# Redesigning a minibinder for a winged helix-turn-helix regulator

The target is a winged helix-turn-helix transcriptional regulator from Bacillota.

Target sequence: MDPYLASLNEMFTTTYRSVLKVEEVMLRYLSNNSLTISEMHMLESIGKLGGDGTITDIAQDLEITPPSVTMAVKRLEKKGYITKDRSSVDGRRVRVRLTEAGRRAETAHRYFHRQMVRAVAGILEPAEREALLSALGRINEFMRQKVEEYDGARRENA

Starting minibinder: GDDGGEGSPEVRAEIKELDEELFEIYKMVQEAETDEEERALWKSTKKLLKKSKHFYRTSKLTKSQRKESLGRIRELRALIHYIEDFTGITDDD

Predicted structure:
């Protein structure tokens, strides 16, 4: 393998794993081992939907299956981070919203991300910041297109 | 023992006050951007932690209230750790 490509592959993999590990450790510490990364992303989706989100809406937002959302919502409800609003007037729709504990967890997690971004920017030179932002933008667009390509191929071969 | 009740009115009132102060801390977390605001957040969070630990030590709490109070203390410790890690603020500064 080209030495540059070998180095890039290792750096990409190491950075990805490090970011996930830092977030995992911080969430475990913040929530006293109560929340996983995926549960936190669920809380963020519920908050983003403003208390109007159904299981299907959340599943669509997170790009996971409705059964997976149903299972996670039950766990988060037992942990006290969310509640279900079962409208007695319209029993066909169950909406999910954050409790105060859920809002606090989401707020703390956003603070963590804000501070981590500040710290990362702080270790980079101004030119490096610009180059990194540009490169990540191009990489993200490439990855988005690959996801669509694979989803399109899977649907055609179904 | 486990009394299963709601505890004394004085204890319930203090819990309500601590919860209101915790709400205010999280407003500061959401809004803090400047170094001055981060230091204010840090000071307020440490003060509430100290107050919460004193309350836990000195109050006659039900089993449920004790668990809830420990949870608040743990949450505040975690938050202080984040603030200190990212801002560099410490008692030694």
């Amino acid at each position: 393998m080209d030495p540059y490509l070998a180095s890039l592959n290792e750096m990409f993999t190491t950075t990805y794993r490090s970011v996930l590990k830092v977030e995992e450790v911080m969430l475990r510490y913040l929530s006293n081992n109560s929340l996983t990364i995926s549960e936190m992303h669920m809380l963020e989706s519920i908050g983003k939907l403003g208390g109007d989100g159904t299981i299907t809406d959340i599943a669509q937002d997170l790009e996971i299956t409705p059964p997976s959302v149903t299972m996670a919502v039950k766990r988060l409800e037992k942990k006290g981070y969310i509640t279900k609003d079962r409208s007695s007037v319209d029993g066909r729709r169950v909406r999910v919203r954050l409790t105060e504990a859920g809002r606090r967890a989401e707020t703390a997690h956003r603070y963590f991300h804000r501070q981590m971004v500040r710290a990362v920017a702080g270790i980079l030179e101004p030119a490096e910041r610009e180059a990194l932002l540009s490169a990540l933008g191009r990489i993200n667009e490439f990855m988005r297109q690959k996801v669509e390509e694979y989803d399109g191929a899977r649907r055609e071969n179904a | 023992g486990d009394d299963g009740g709601e505890g004394s009115p004085e204890v319930r009132a203090e819990i309500k006050e601590l919860d209101e102060e915790l709400f205010e801390i999280y407003k500061m977390v959401q809004e803090a951007e400047t170094d001055e605001e981060e230091r204010a957040l840090w000071k307020s969070t440490k003060k509430l932690l100290k107050k919460s630990k004193h309350f836990y030590r000195t109050s006659k709490l039900t089993k449920s209230q004790r668990k809830e109070s420990l949870g608040r203390i743990r949450e505040l410790r975690a938050l202080i750790h984040y603030i200190e890690d990212f801002t560099g603020i410490t008692d030694d500064d």

All structures and outcomes here are computed predictions, and none comes from an experiment.

## E38N + H81F

The binder's Glu38, in helix 2, hydrogen-bonds to target Tyr111 and Gln115 and forms a salt bridge with Arg118. Its His81, in helix 3, rests against target Tyr29. With E38N + H81F, the predicted result is enhanced binding, and this variant becomes the running best.

Asn38 keeps the hydrogen bonds but gives up the salt bridge. Phe81 still meets Tyr29, while binder Leu79 and Ile83 gain contact with target Phe112. A more hydrophobic ring may suit this aromatic patch, though either mutation could be responsible.

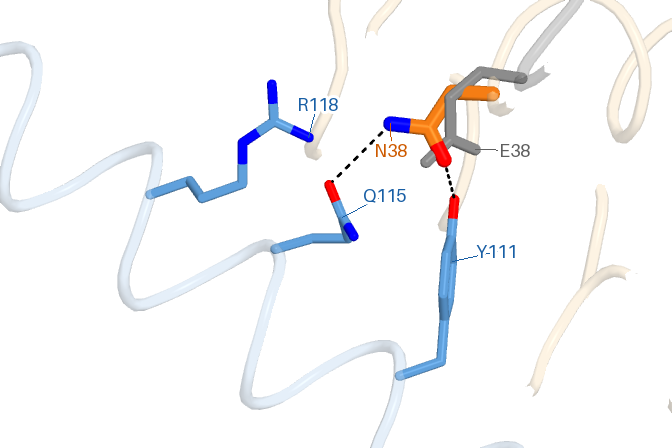
E38N, with the old side chain in gray, the new one in orange, and target Tyr111, Gln115 and Arg118 in blue. Throughout, dashed lines are the polar contacts of just the one model drawn; the description keeps to bonds found in a majority of the models.

## V29R + L79I

Binder Val29, in helix 1, lies against target Thr107 and Tyr111, and its backbone hydrogen-bonds to Arg114. Binder Leu79 touches target Phe112. Once V29R + L79I is made, the predicted interaction is severely undermined.

No reliable placement emerges for the binder. A long, charged arginine may not fit where valine sat, and isoleucine's branching could disturb helix 3.

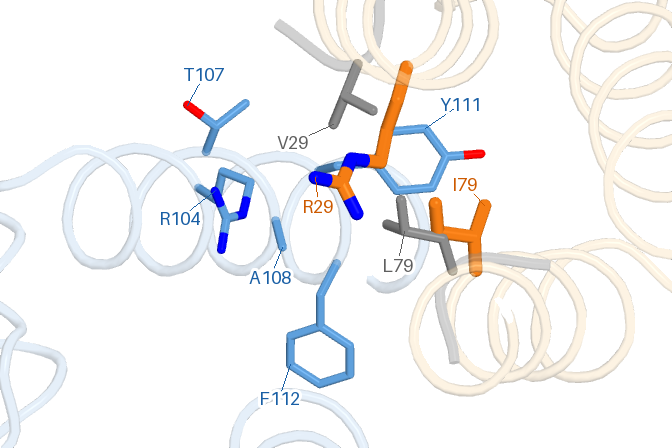
V29R + L79I beside target Arg104, Thr107, Ala108, Tyr111 and Phe112.

## V29T + F81L

Binder Val29 contacts target Thr107 and Tyr111, and binder Phe81 contacts target Tyr29. Following V29T + F81L, the modelled complex is less stable.

Thr29 retains Tyr111 and the backbone bond but loses Thr107. Leu81 finds no lasting partner, and the contacts of Leu79 and Ile83 with target Phe112 disappear. Weaker hydrophobic packing is a plausible cause.

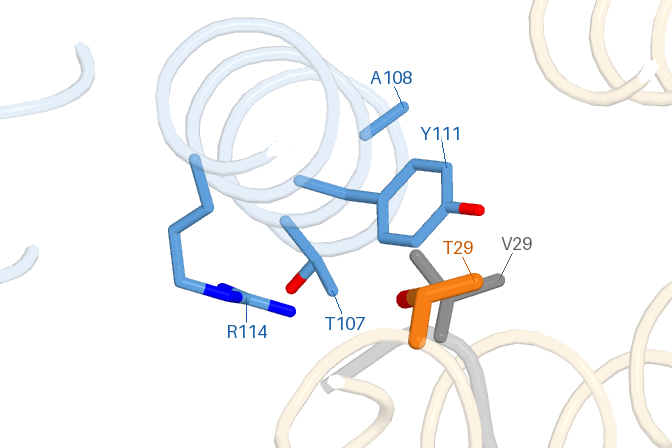
V29T beside target Thr107, Ala108, Tyr111 and Arg114.

## E75M + F86R

In helix 3, binder Glu75 forms a salt bridge with target Arg104, and binder Phe86 lies against target Gln115 and Met116. The expected effect of E75M + F86R is that binding gets much weaker.

The binder's position becomes uncertain. Removing a charge pair while bringing a new charge next to a methionine probably costs at both sites.

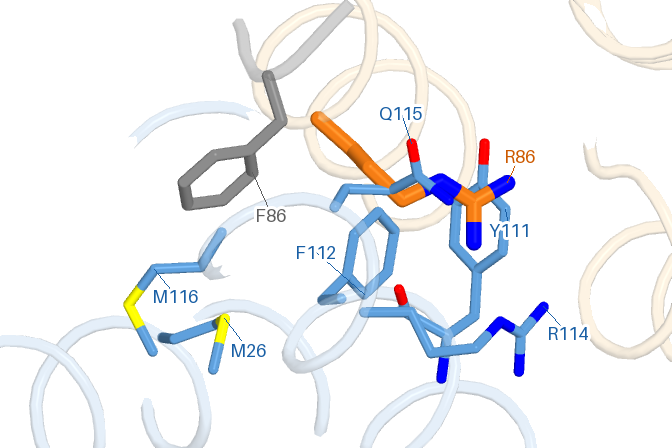
F86R, laid onto the earlier design's pose, with target Met26, Phe112, Gln115 and Met116.

## L79T + F81A

Binder Leu79 and Phe81 touch target Phe112 and Tyr29, respectively. The binder is changed by L79T + F81A, and a large impairment of binding is predicted.

No convincing arrangement of the complex results. Both replacements are smaller and threonine is more polar, which probably leaves too little nonpolar surface facing the target's rings.

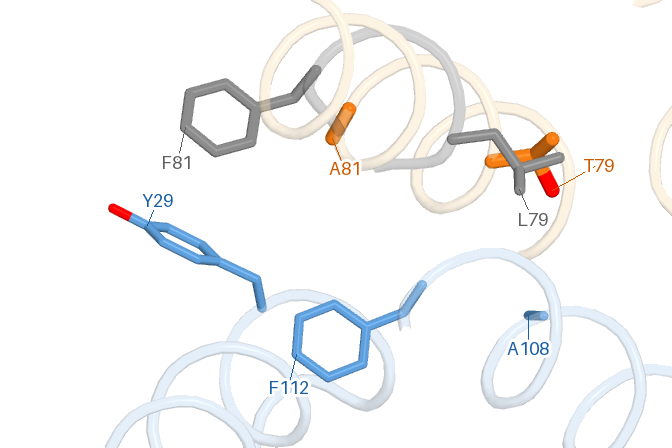
L79T + F81A beside target Tyr29, Ala108 and Phe112.

## Q30L + E33V

Binder Gln30, in helix 1, only grazes target Thr107, Arg110 and Arg114. In the following loop, binder Glu33 makes a backbone hydrogen bond to target Arg118. Once Q30L + E33V is made, the interaction is expected to weaken.

The binder docks differently, with its Leu30 against the target's Leu30, Ser31 and Ala105, and Val33 without a consistent partner. Nonpolar side chains may be a poor match for the arginine-rich surface these positions used to face.

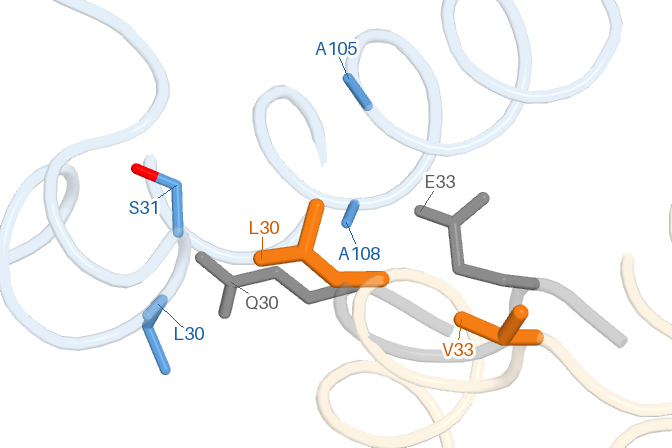
Q30L + E33V, with the old binder laid onto the new pose, near target Leu30, Ser31, Ala105 and Ala108.

## E75W + A78W

Binder Glu75 pairs with target Arg104, and binder Ala78 sits against target Tyr29 and Leu30. Following E75W + A78W, the complex is predicted to be less stable.

Trp75 touches Arg104 and Ala108, Trp78 spreads to Met26, Ala108 and Phe112, and binder Glu68 takes over the salt bridge. However, binder Leu22, Tyr26 and Leu79 lose their contacts with Arg104, Thr107 and Phe112, respectively. The bulky rings seem to gain ground at their neighbors' expense.

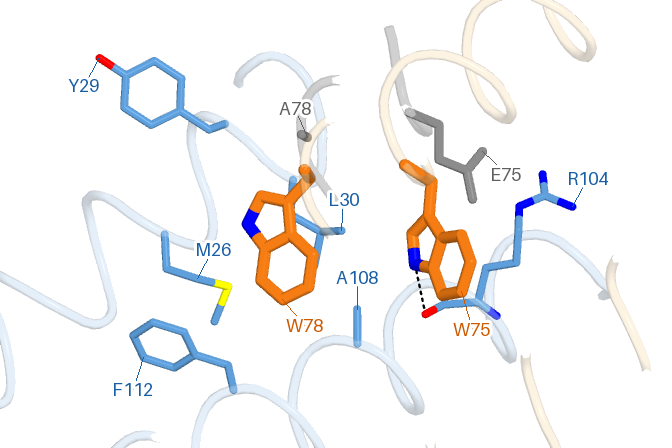
E75W + A78W among target Met26, Tyr29, Leu30, Arg104, Ala108 and Phe112.

## Y26W + F81M

Binder Tyr26, in helix 1, rests on target Arg104 and Thr107, while binder Phe81 meets target Tyr29. The effect of Y26W + F81M is predicted to be weaker binding.

Trp26 adds target Ala108 and Met81 keeps Tyr29, but Leu79 and Ile83 again leave target Phe112. The same loss accompanied F81L, hinting that Phe81 helps position helix 3.

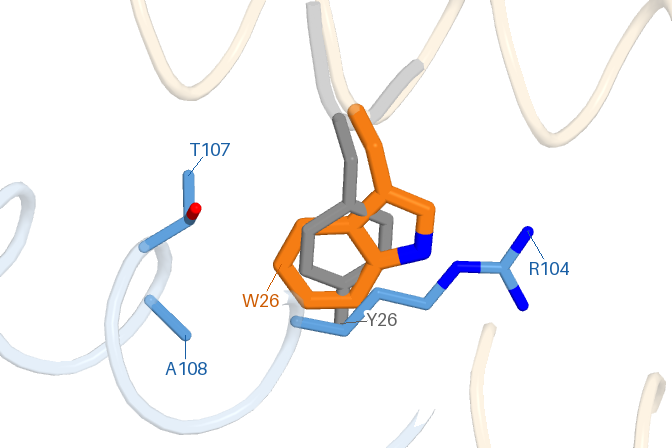
Y26W beside target Arg104, Thr107 and Ala108.

## Y26L + G71N + R74G

Binder Tyr26 contacts target Arg104 and Thr107. In helix 3, Gly71 has no stable partner and Arg74 leans on target Asn32. The binder is changed by Y26L + G71N + R74G, and predicted binding is greatly impaired.

The model cannot place the binder with confidence. Losing the tyrosine ring and the arginine may both matter, and glycine could also loosen the helix.

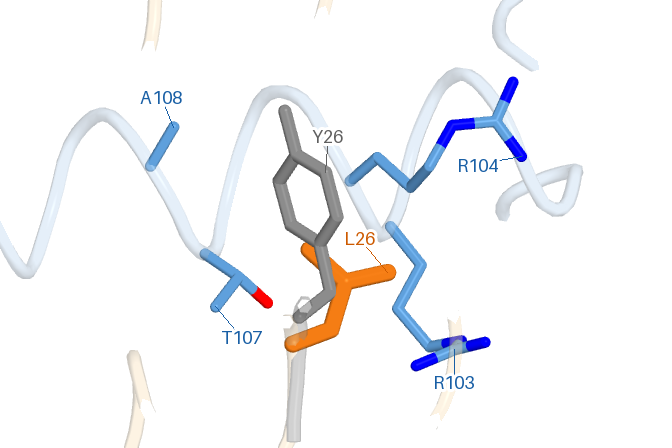
Y26L near target Arg103, Arg104, Thr107 and Ala108.

## L79Y + F86Y

Binder Leu79 touches target Phe112, and binder Phe86 touches target Gln115 and Met116. Once L79Y + F86Y is made, the modelled interaction is badly undermined.

Both tyrosines keep these partners, with Tyr79 adding target Leu30 and Ala108 and Tyr86 adding Met26. Yet binder Leu22 leaves Arg104, and Val29 loses its backbone bond to Arg114. The extra bulk may displace helix 1, and hydroxyl groups may be costly in such nonpolar surroundings.

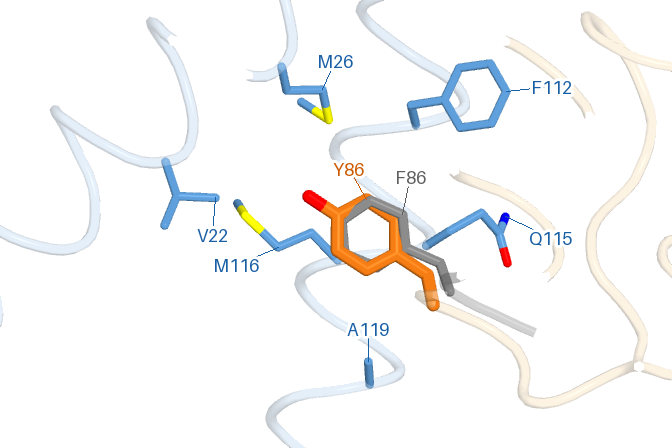
F86Y among target Val22, Met26, Phe112, Gln115 and Met116.

## Y26L + Y82M

Binder Tyr26 lies on target Arg104 and Thr107, and binder Tyr82, in helix 3, covers target Met26, Tyr29, Leu30 and Phe112. Following Y26L + Y82M, the computed complex is less stable.

Leu26 loses Thr107, Met82 loses Leu30, and binder Leu22 parts from Arg104. Thinner packing by helix 1 may contribute, but the two mutations cannot be separated.

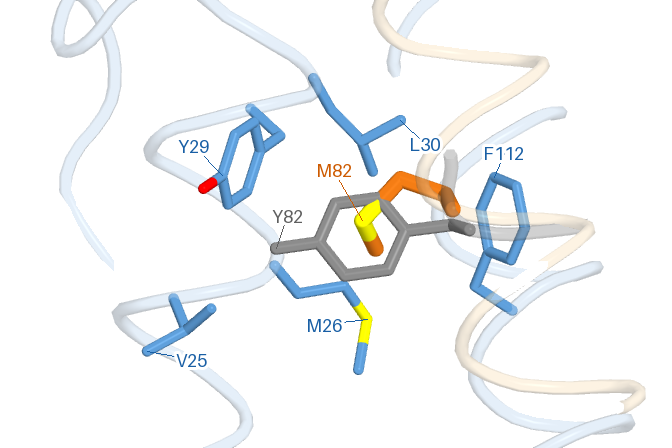
Y82M beside target Val25, Met26, Tyr29, Leu30 and Phe112.

## I15V + Q30D + G71N

Binder Ile15, in helix 1, and Gly71 make no sustained target contact, while Gln30 brushes target Thr107, Arg110 and Arg114. The effect of I15V + Q30D + G71N is predicted to be stronger binding, and this variant becomes the running best.

Asp30 settles against Thr107, forms a salt bridge with Arg110 and makes a backbone hydrogen bond to Arg114, although binder Phe81 slips off target Tyr29. Val15 and Asn71 still have no regular partners. Charge complementarity at position 30 is the most evident explanation, though Asp30 is not tested alone.

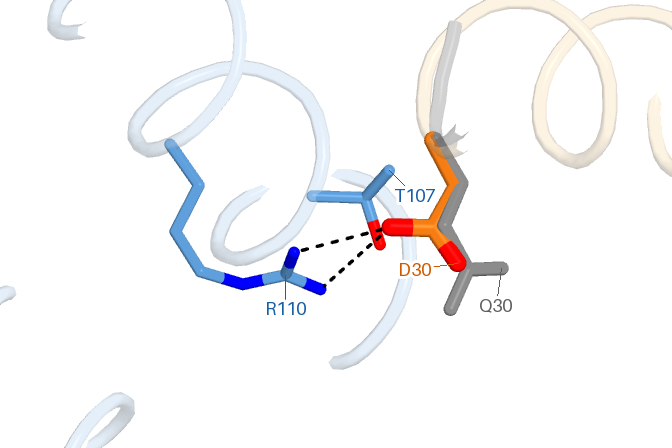
Q30D beside target Thr107 and Arg110.

## L22F + Y82G

Binder Leu22, in helix 1, touches target Arg104. Binder Tyr82 covers target Met26, Tyr29, Leu30 and Phe112 and hydrogen-bonds to the backbone of Val25. The binder is changed by L22F + Y82G, and binding is predicted to be enhanced. This variant is the new running best.

Phe22 stays on Arg104, while Gly82 only skims Tyr29 and Phe112. Binder Ala78 and Phe81 now meet Tyr29, and Asp85 hydrogen-bonds to it, although binder Phe23 leaves Glu100 and Phe86 leaves Gln115. Removing the side chain at 82 may let helix 3 nestle closer, and the ring at 22 may also help.

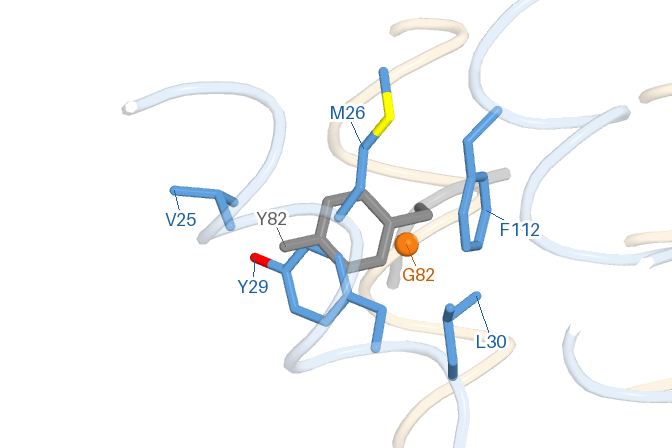
Y82G beside target Val25, Met26, Tyr29, Leu30 and Phe112.

## Y26L + V29A + E75V

Binder Tyr26 and Glu75 both engage target Arg104, and binder Val29 touches Thr107 and Tyr111. Once Y26L + V29A + E75V is made, the predicted interaction is undermined.

The binder shifts. Leu26 reaches Thr107 and helix 3 gains contacts, but Ala29 loses Thr107, Val75 cannot form the salt bridge, and Asp30 loses Thr107 and its backbone bond to Arg114. The new contacts apparently do not repay these losses.

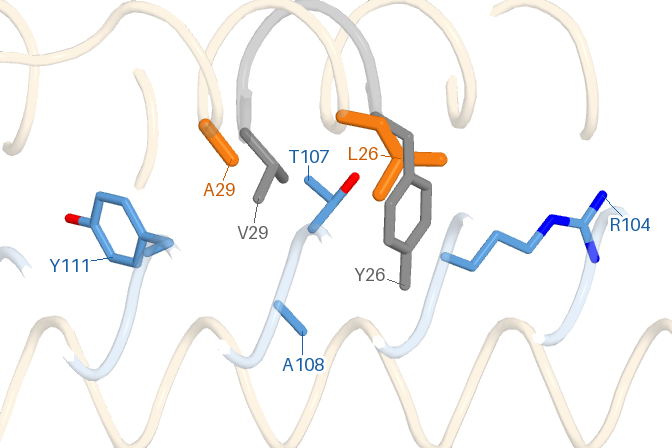
Y26L and V29A beside target Arg104, Thr107, Ala108 and Tyr111.

## G82A + I83T

Binder Gly82 lightly touches target Tyr29 and Phe112, and its neighbor Ile83 grazes Tyr111 and Phe112. Following G82A + I83T, the modelled complex is far less stable.

Ala82 presses against Phe112, and Thr83 only brushes Tyr111. Binder Asp85 loses target Tyr29, and Phe86 trades Val22 for Gln115. Even a methyl group may disturb this close fit, though the polar threonine could share the blame.

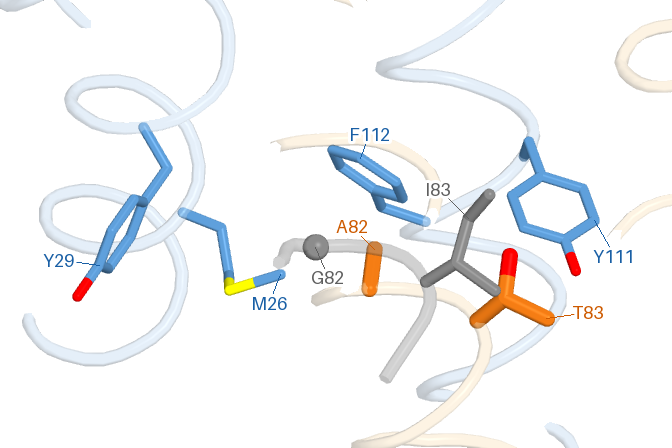
G82A + I83T beside target Met26, Tyr29, Tyr111 and Phe112.

## D19N + G82A

Binder Asp19, in helix 1, has no persistent target contact, and Gly82 skims target Tyr29 and Phe112. The expected effect of D19N + G82A is that binding gets much weaker.

Asn19 has no partner either. Ala82 contacts both rings, and binder Leu79 and Ile83 gain Phe112, so the contacts do not explain the decline. Alanine at 82 is common to two large drops, which casts suspicion on it without isolating it.

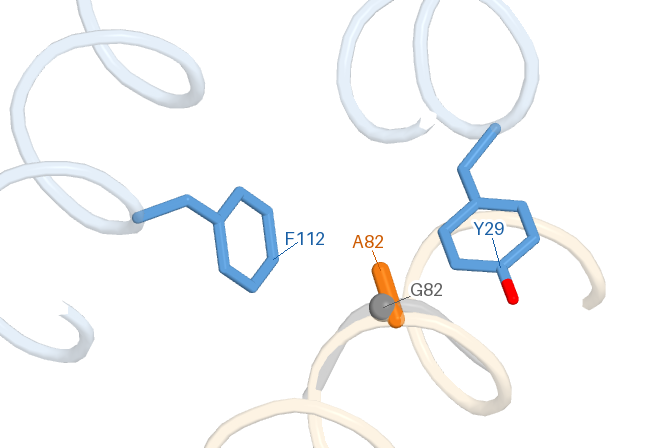
G82A beside target Tyr29 and Phe112.

## The resulting design

The best design carries I15V + L22F + Q30D + E38N + G71N + H81F + Y82G. It is predicted to bind far better than the starting minibinder, with a confidently modelled interface.

Final sequence: GDDGGEGSPEVRAEVKELDEEFFEIYKMVDEAETDEENRALWKSTKKLLKKSKHFYRTSKLTKSQRKESLNRIRELRALIFGIEDFTGITDDD

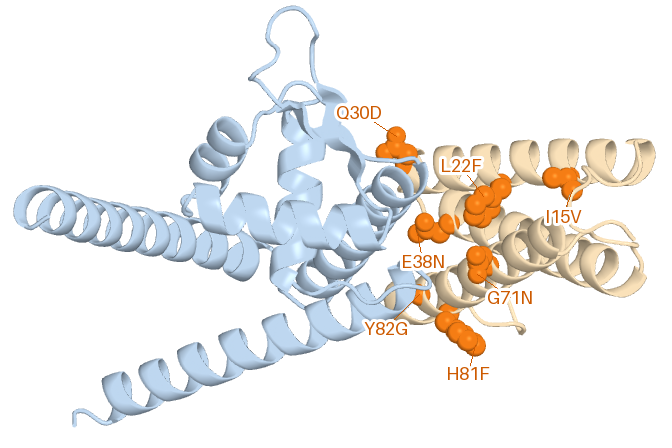
The whole final complex, with the target in pale blue, the binder in pale orange and the side chains that differ from the start as orange spheres.

## What the predictions favor

Along the target helix running from Arg104 to Arg118, the predictions favor acidic partners for the arginines: binder Glu75 for Arg104, Asp30 for Arg110 and Asp35 for Arg118. The rings of binder Phe22 and Tyr26 also rest on Arg104. A compact, nonpolar Val29 suits target Thr107 and Tyr111, Asn38 hydrogen-bonds to Tyr111 and Gln115, and the binder's backbone around positions 29 to 33 holds Arg114 and Arg118.

At target Tyr29, they favor a small Ala78, an aromatic Phe81 and a hydrogen-bonding Asp85, with glycine at 82 apparently leaving room. Binder Phe86 fills the hydrophobic patch of target Val22, Val25, Met26, Tyr29, Phe112 and Met116.

Since the mutations are always combined, the cautions are inferences. The predictions argue against replacing Tyr26, Val29 or Leu79, removing the charge at 75, making 30 nonpolar, putting a polar group at 86, or returning to alanine at 82. Larger side chains often add local contacts here while predicted binding falls, so the fit of the whole interface seems to matter more than the reach of any one residue.